Substitutions in a minibinder against an alpha-L-arabinofuranosidase C-terminal domain

The surface covered by the binder consisted of two strand segments and their adjoining loops, near the start of the target chain. The target was the alpha-L-arabinofuranosidase C-terminal domain-containing protein of Alteriqipengyuania lutimaris, possibly just one domain of it. All structures and binding effects described here were computed, not measured.

Target sequence: MPLVDVSVARGEDGKLIVSLINLSPDTSARVTTNLEGTASGRIITGPELDTHNTFDNPERITPAPYTARSRGGELVFDLPAKSLVVVTID

Starting binder sequence: MSILELLRELRLKIEDEDGNVVEIDPEEVVRDEGFVIVDAVRKGGKVRYLVEVEVIEDDDFPFIRVRVYKLN

The 72-residue binder laid its first strand along target R30 to T33 and its fifth along target L3 to V8, pairing backbone to backbone. Each candidate was built from and compared with the reference, the best design up to that point, which changed only where stated. Substitutions always refer to the binder.

Candidate 1 changed I to A at position 14, I to K at 64 and R to I at 67. I14 had rested against target V4 and V31, I64 had shared a backbone hydrogen bond with target V8, and R67 had touched target D5. The model suggested that the binder may well bind less avidly. K64 and I67 kept those contacts, but A14 only grazed its neighbours. Lost hydrophobic packing was a plausible cause, though the substitutions were not separated.

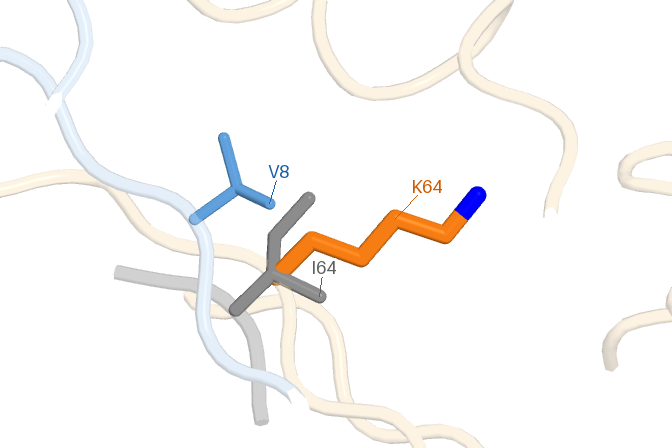
I to K at position 64 beside target V8, with the old side chain gray, the new one orange and target residues blue. These views use one predicted model apiece and draw its polar contacts as dashes; the discussion ignores those that don't recur across predictions.

Candidate 2 changed L to Y at position 12, K to M at 13 and E to P at 15, all in the first strand. L12 had lain against target T33, while K13 and E15 had paired with the backbone of target T32 and R30. This variant was predicted to be a much weaker binder than the reference. It could not be placed reliably on the target. Proline lacks an amide hydrogen and may have broken the pairing, and tyrosine may have been too bulky.

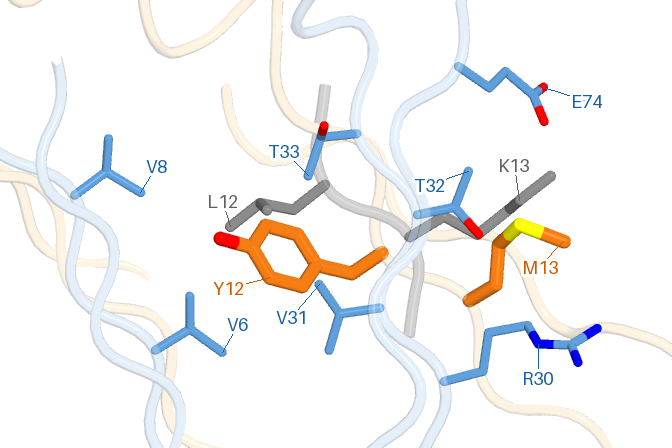
L to Y at position 12 and K to M at 13, with target V6, V8 and R30 to T33.

Candidate 3 changed F to P at position 63, I to D at 64 and Y to F at 69, in the fifth strand. The old residues had met target S7, the backbone of target V8, and target M1 and P2, respectively. The modelled binder engaged the target less tightly than the reference did. Its pose shifted: P63 lay against target V8 and A9, D64 lost the backbone bond, and F69 hardly reached the target. Proline and aspartate both favor strands poorly, which may have loosened the pairing.

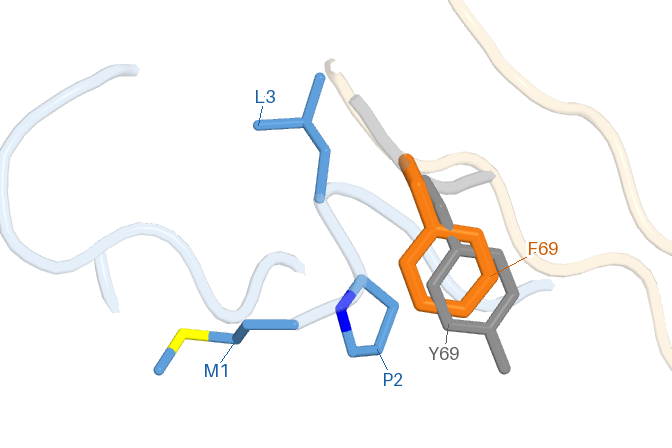
Y to F at position 69, with target M1, P2 and L3.

Candidate 4 changed E to D at position 9, in the first helix, and I to R at 14. E9 had only brushed target N34 and L35, whereas I14 had covered target V4 and V31. Predicted binding moved sharply downward, and no dependable bound arrangement emerged. A charged side chain between two valines seemed the likelier problem, in keeping with the decline when position 14 held alanine.

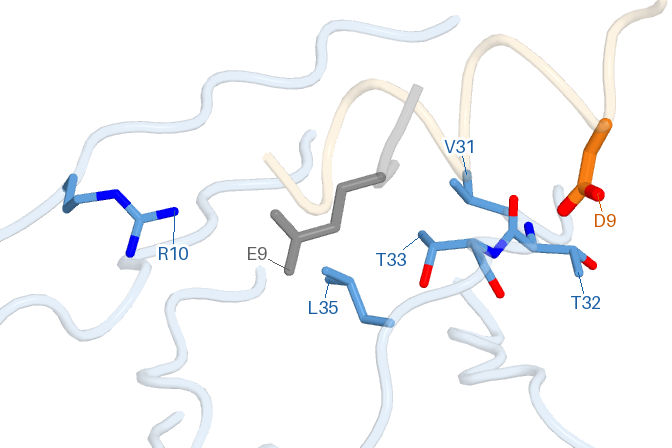
E to D at position 9, overlaid on the earlier design's pose, with target R10, V31 to T33 and L35.

Candidate 5 changed V to M at position 68 and Y to W at 69. V68 had paired with the backbone of target L3 and V4, and Y69 had leaned on target M1 and P2. By the calculation, the binder may well bind just as before. M68 kept the pairing and added side-chain contact with target V4, while W69 added a hydrogen bond to the backbone of target M1. This end of the strand apparently accepted larger hydrophobic residues without profiting from them.

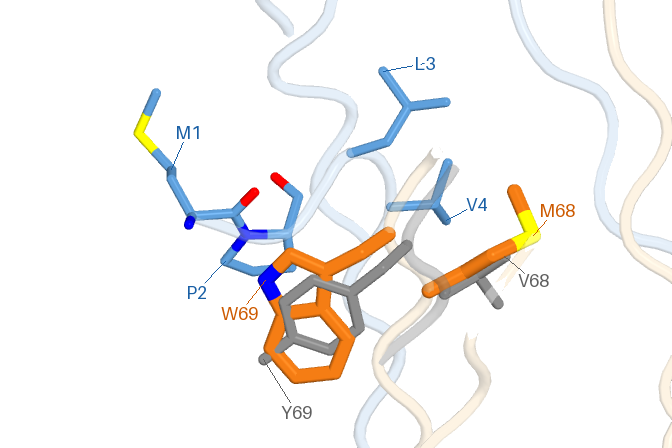
V to M at position 68 and Y to W at 69, with target M1 to V4.

Candidate 6 changed M to I at position 1, F to S at 61 and F to Q at 63. M1 had grazed target R10, and F61 and F63 had touched target E12 and S7. The variant was essentially no different from the reference in predicted binding. I1 made no lasting contact, S61 just reached target R10, and Q63 settled against target A9. Neither aromatic ring appeared essential in this design.

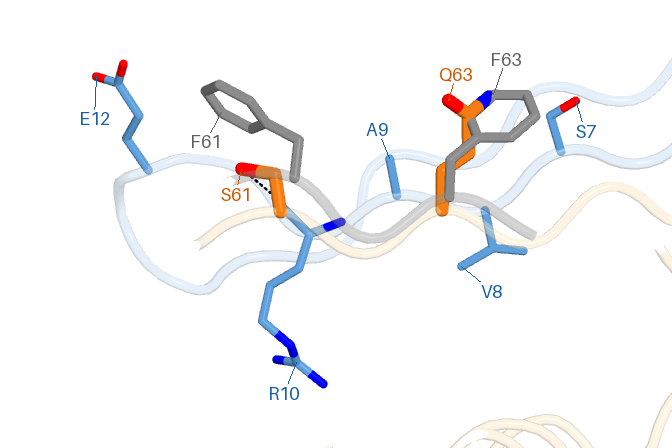
F to S at position 61 and F to Q at 63, with target S7 to R10 and E12.

Candidate 7 changed I to V at both positions 56 and 64. I56, in the fourth strand, had no persistent target contact, and I64 had paired with target V8. The binder was predicted to engage the target far more tightly, and it became the reference. V56 stayed off the interface and V64 kept the pairing. Hydrogen bonding to target N34 passed from binder L10 to E9 and R11. Trimming the two side chains may have let the binder settle differently, but neither could be credited alone.

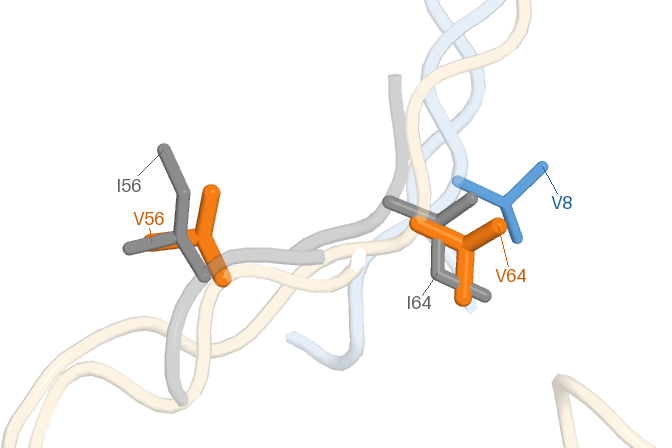
I to V at positions 56 and 64, with target V8.

Candidate 8 changed D to N at position 16 and P to F at 62. D16 had made only glancing contact with target S28 and A29, and P62 with target A9 and R10. Computed binding moved downward relative to the reference. Yet N16 reached target T27, and F62 bonded to the backbone of target R10 and nestled against target L16. Meanwhile binder R11 lost its hydrogen bonds to target N34 and binder E9 rearranged its own, which may have outweighed the gains.

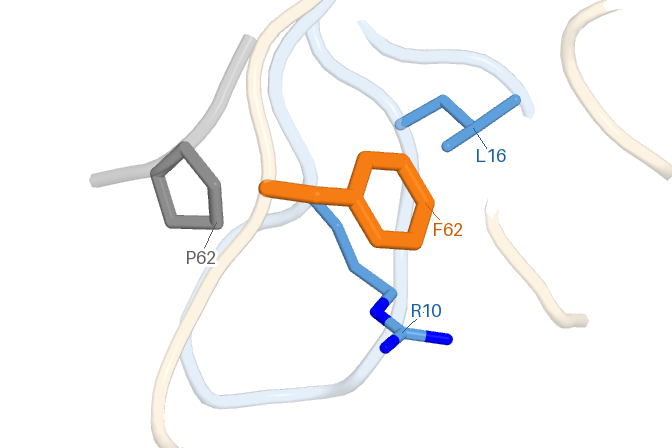
P to F at position 62, with target R10 and L16.

Candidate 9 changed L to Y at position 6, in the first helix, and V to K at 68. L6 had sat against target V8, and V68 had paired with target L3 and V4. The prediction was that the binder may well bind far less avidly. Y6 met target L16 and L35 instead, and K68 bonded only to target V4. Since methionine had been tolerated at 68, lysine's charge near hydrophobic residues was a possible cause, as was crowding by the tyrosine.

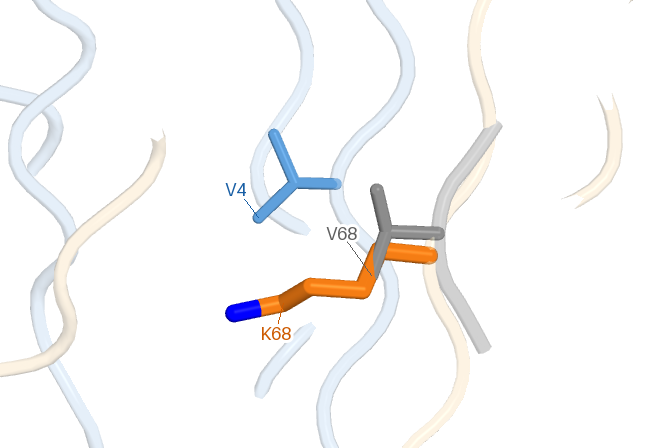
V to K at position 68, with target V4.

Candidate 10 changed E to Q at position 15, F to A at 63 and K to R at 70. E15 had paired with target R30, F63 had rested on target A9, and K70 had skimmed target M1 and L3. The variant was a much weaker binder than the reference in the model. Q15 and A63 preserved their contacts and R70 held none, so the local changes explained little. Hydrogen bonding to target N34, however, reverted from binder E9 and R11 to L10.

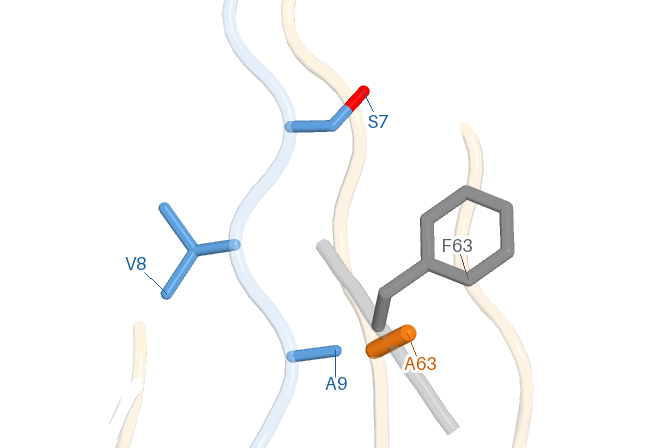
F to A at position 63, with target S7, V8 and A9.

Candidate 11 changed K to S at position 13 and E to W at 15. They had paired with target T32 and R30, respectively, and the lysine side chain had also touched T32. The binder was expected to engage the target about as tightly as the reference did. Both backbone bonds survived, S13 gave up the side-chain contact, and W15 lay against target R30. These positions seemed to contribute mainly through their backbones.

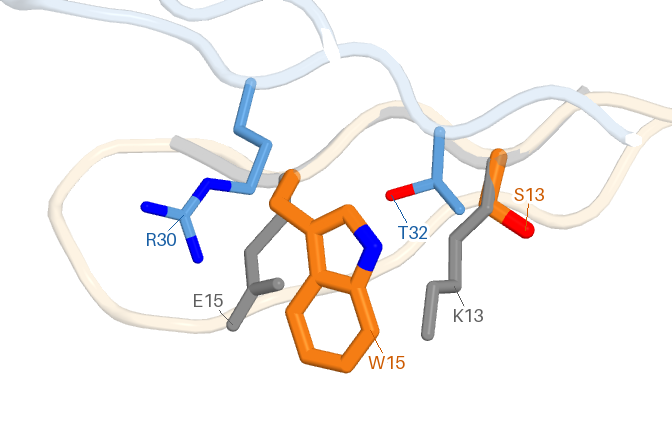
K to S at position 13 and E to W at 15, with target R30 and T32.

Candidate 12 changed R to A at position 11 and V to G at 64. R11 had touched and hydrogen-bonded to target N34, and V64 had paired with target V8. Predicted binding moved neither up nor down appreciably. G64 kept the pairing, A11 still touched target N34, and binder L10 took over the bonding there, while binder L6 gained contact with target L16. Thus neither a side chain at 64 nor the R11 bonds looked indispensable.

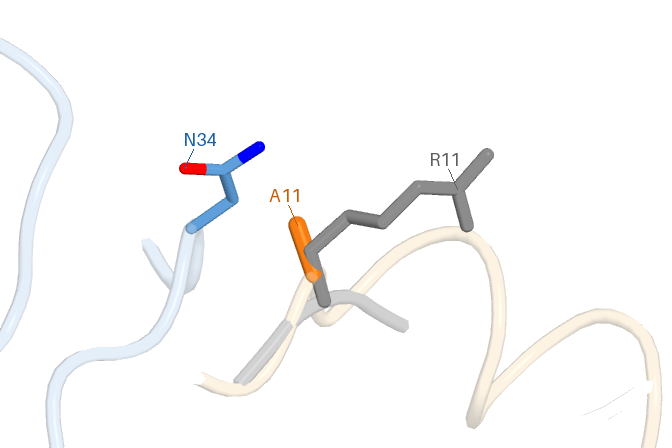
R to A at position 11, with target N34.

Candidate 13 changed V to I at position 64 and K to R at 70. V64 had paired with target V8, and K70 had lain at the fringe near target M1 and L3. The binder may well bind far less avidly, according to the model. I64 kept its bond and pressed against target V8, while binder L6 lost contact with that residue and R70 held no contact. Bonding to target N34 again shifted toward binder L10. The larger side chain may have displaced the helix, though the arginine could have contributed.

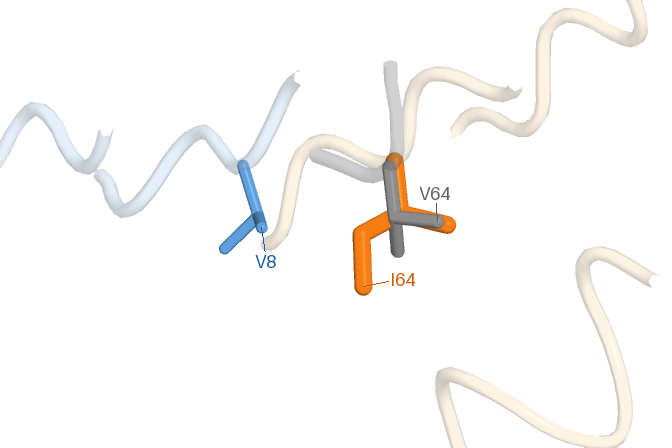
V to I at position 64, with target V8.

Candidate 14 changed L to Q at position 12, E to I at 17 and R to K at 65. L12 had contacted target T33, E17 had paired with target S28, and R65 had lightly touched target D5 to S7. This variant was computed to be a far weaker binder than the reference, and its placement was too uncertain to assign contacts. As in candidate 2, losing leucine at 12 may have spoiled a close hydrophobic fit, but other substitutions accompanied it both times.

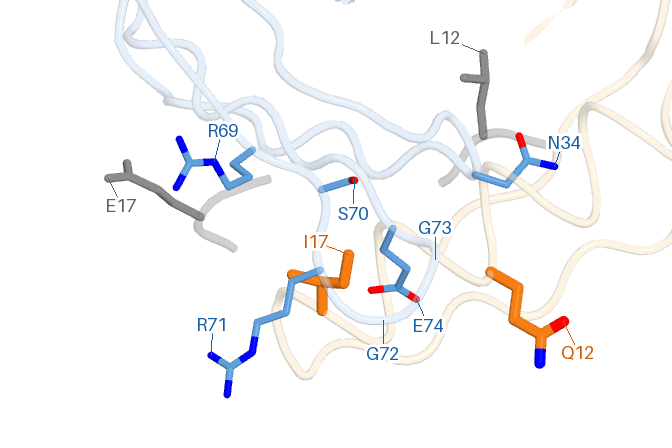
L to Q at position 12 and E to I at 17, overlaid on the earlier design's pose, with target N34 and R69 to E74.

Candidate 15 changed E to S at position 9, K to V at 13 and K to R at 70. E9 had hydrogen-bonded to target N34, K13 had paired with and touched target T32, and K70 had grazed target M1 and L3. The modelled binder engaged the target more tightly, and it became the reference. S9 and V13 kept their hydrogen bonds, and R70 stayed clear. Binder L6 gained target L16, and binder P62 gained a backbone bond with target R10. Valine's preference for strands may have helped. R70, also present in two much poorer candidates, was evidently compatible with a gain.

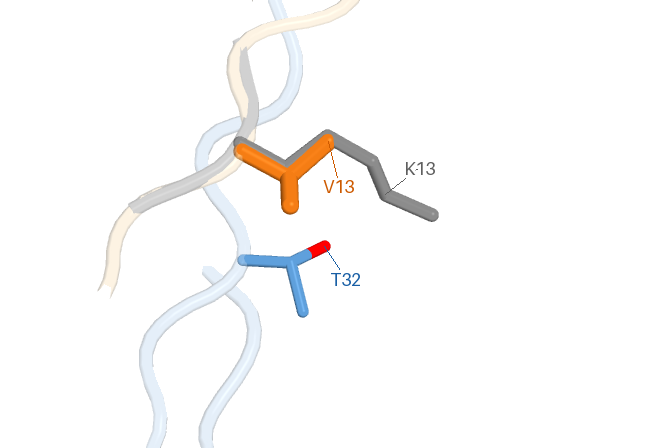
K to V at position 13, with target T32.

Candidate 16 changed V to F at position 29 and V to I at 64. V29, in the second helix, had been away from the interface, and V64 had paired with target V8. Per the model, binding moved downward. F29 made no lasting target contact and I64 kept the pairing, so the contacts offered no explanation. Extra bulk at either position remained a possibility.

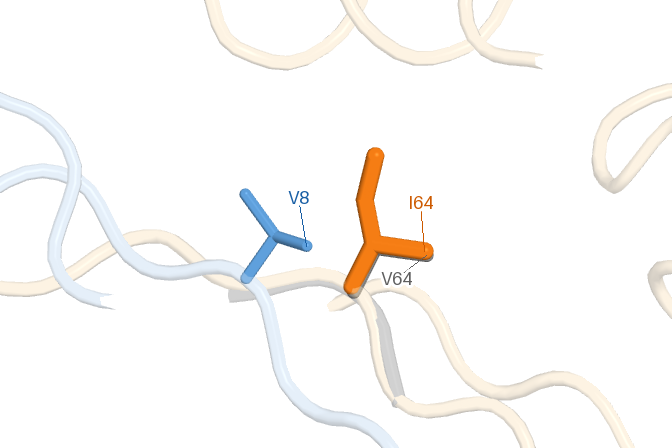
V to I at position 64, with target V8.

Candidate 17 changed V to E at position 30, A to S at 40 and V to I at 64. Of these, only V64 had a regular partner, target V8. The prediction was that the binder may well bind much as before. E30 and S40 stayed off the target and I64 kept its bond. Binder E17 gained a hydrogen bond to target S28, while binder L12 lost target V6 and binder M1 lost its bond to target R10. Any cost of isoleucine at 64 therefore seemed to depend on the surrounding sequence.

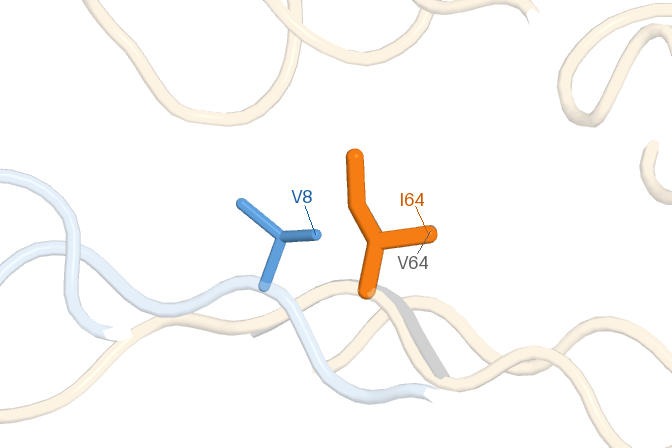
V to I at position 64, with target V8.

Candidate 18 changed S to L at position 9 and R to I at 65. S9 had hydrogen-bonded to target N34, and R65 had formed a salt bridge with target D5. The variant was predicted to be a weaker binder than the reference. L9 kept the hydrogen bond, but I65 scarcely reached the target, and binder R67 and P62 lost contacts with target D5 and R10. Removing a positive charge opposite the aspartate was the likeliest reason.

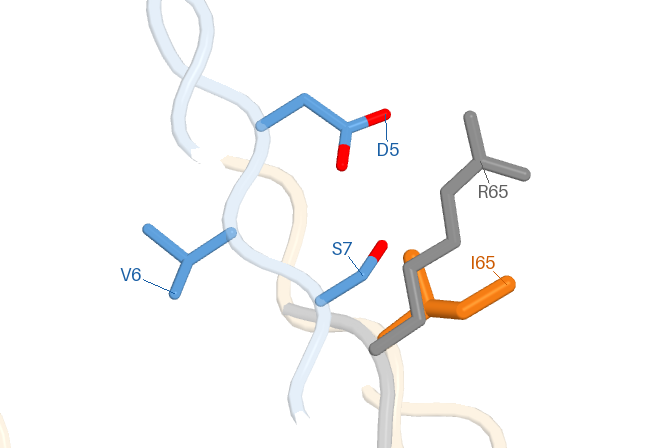
R to I at position 65, with target D5, V6 and S7.

The best design overall was candidate 15. It carried I to V at positions 56 and 64, E to S at 9, K to V at 13 and K to R at 70. Its interface was modelled with confidence, and its predicted binding was far better than the starting design's.

Final binder sequence: MSILELLRSLRLVIEDEDGNVVEIDPEEVVRDEGFVIVDAVRKGGKVRYLVEVEVVEDDDFPFVRVRVYRLN

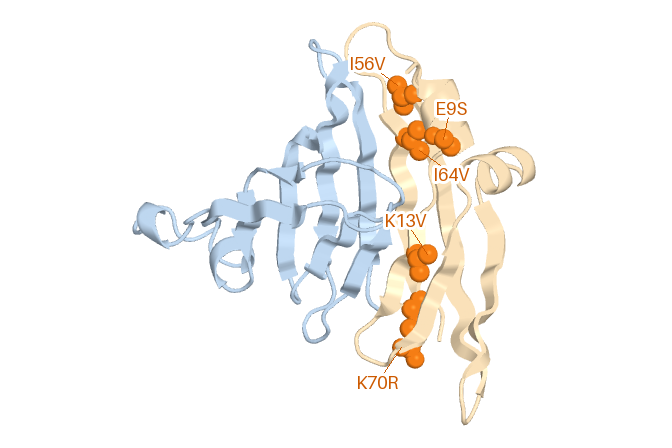
The whole final complex, with the target pale blue, the binder pale orange and side chains that differ from the start as orange spheres.

The predictions favored a binder that paired with both target strands: binder positions 13, 15 and 17 with target T32, R30 and S28, and binder 64, 66 and 68 with target V8, V6 and V4. Side chains at 13 and 15 could vary, and valine was the best-supported choice at 64. The model also favored aliphatic residues over the hydrophobic patch, with binder L6 on target V8 and L16, binder L12 on target V6 and T33, and binder I14 on target V4 and V31. Binder R65 and R67 complemented target D5, and the backbone around binder 9 to 11 held target N34.

The predictions disfavored proline in the pairing strands, charge at 14, 64 or 68, a very small residue at 14, replacing leucine at 6 or 12, and losing the positive charges facing target D5. Every candidate combined substitutions, so these preferences remained inferences, and added contacts alone did not ensure better predicted binding.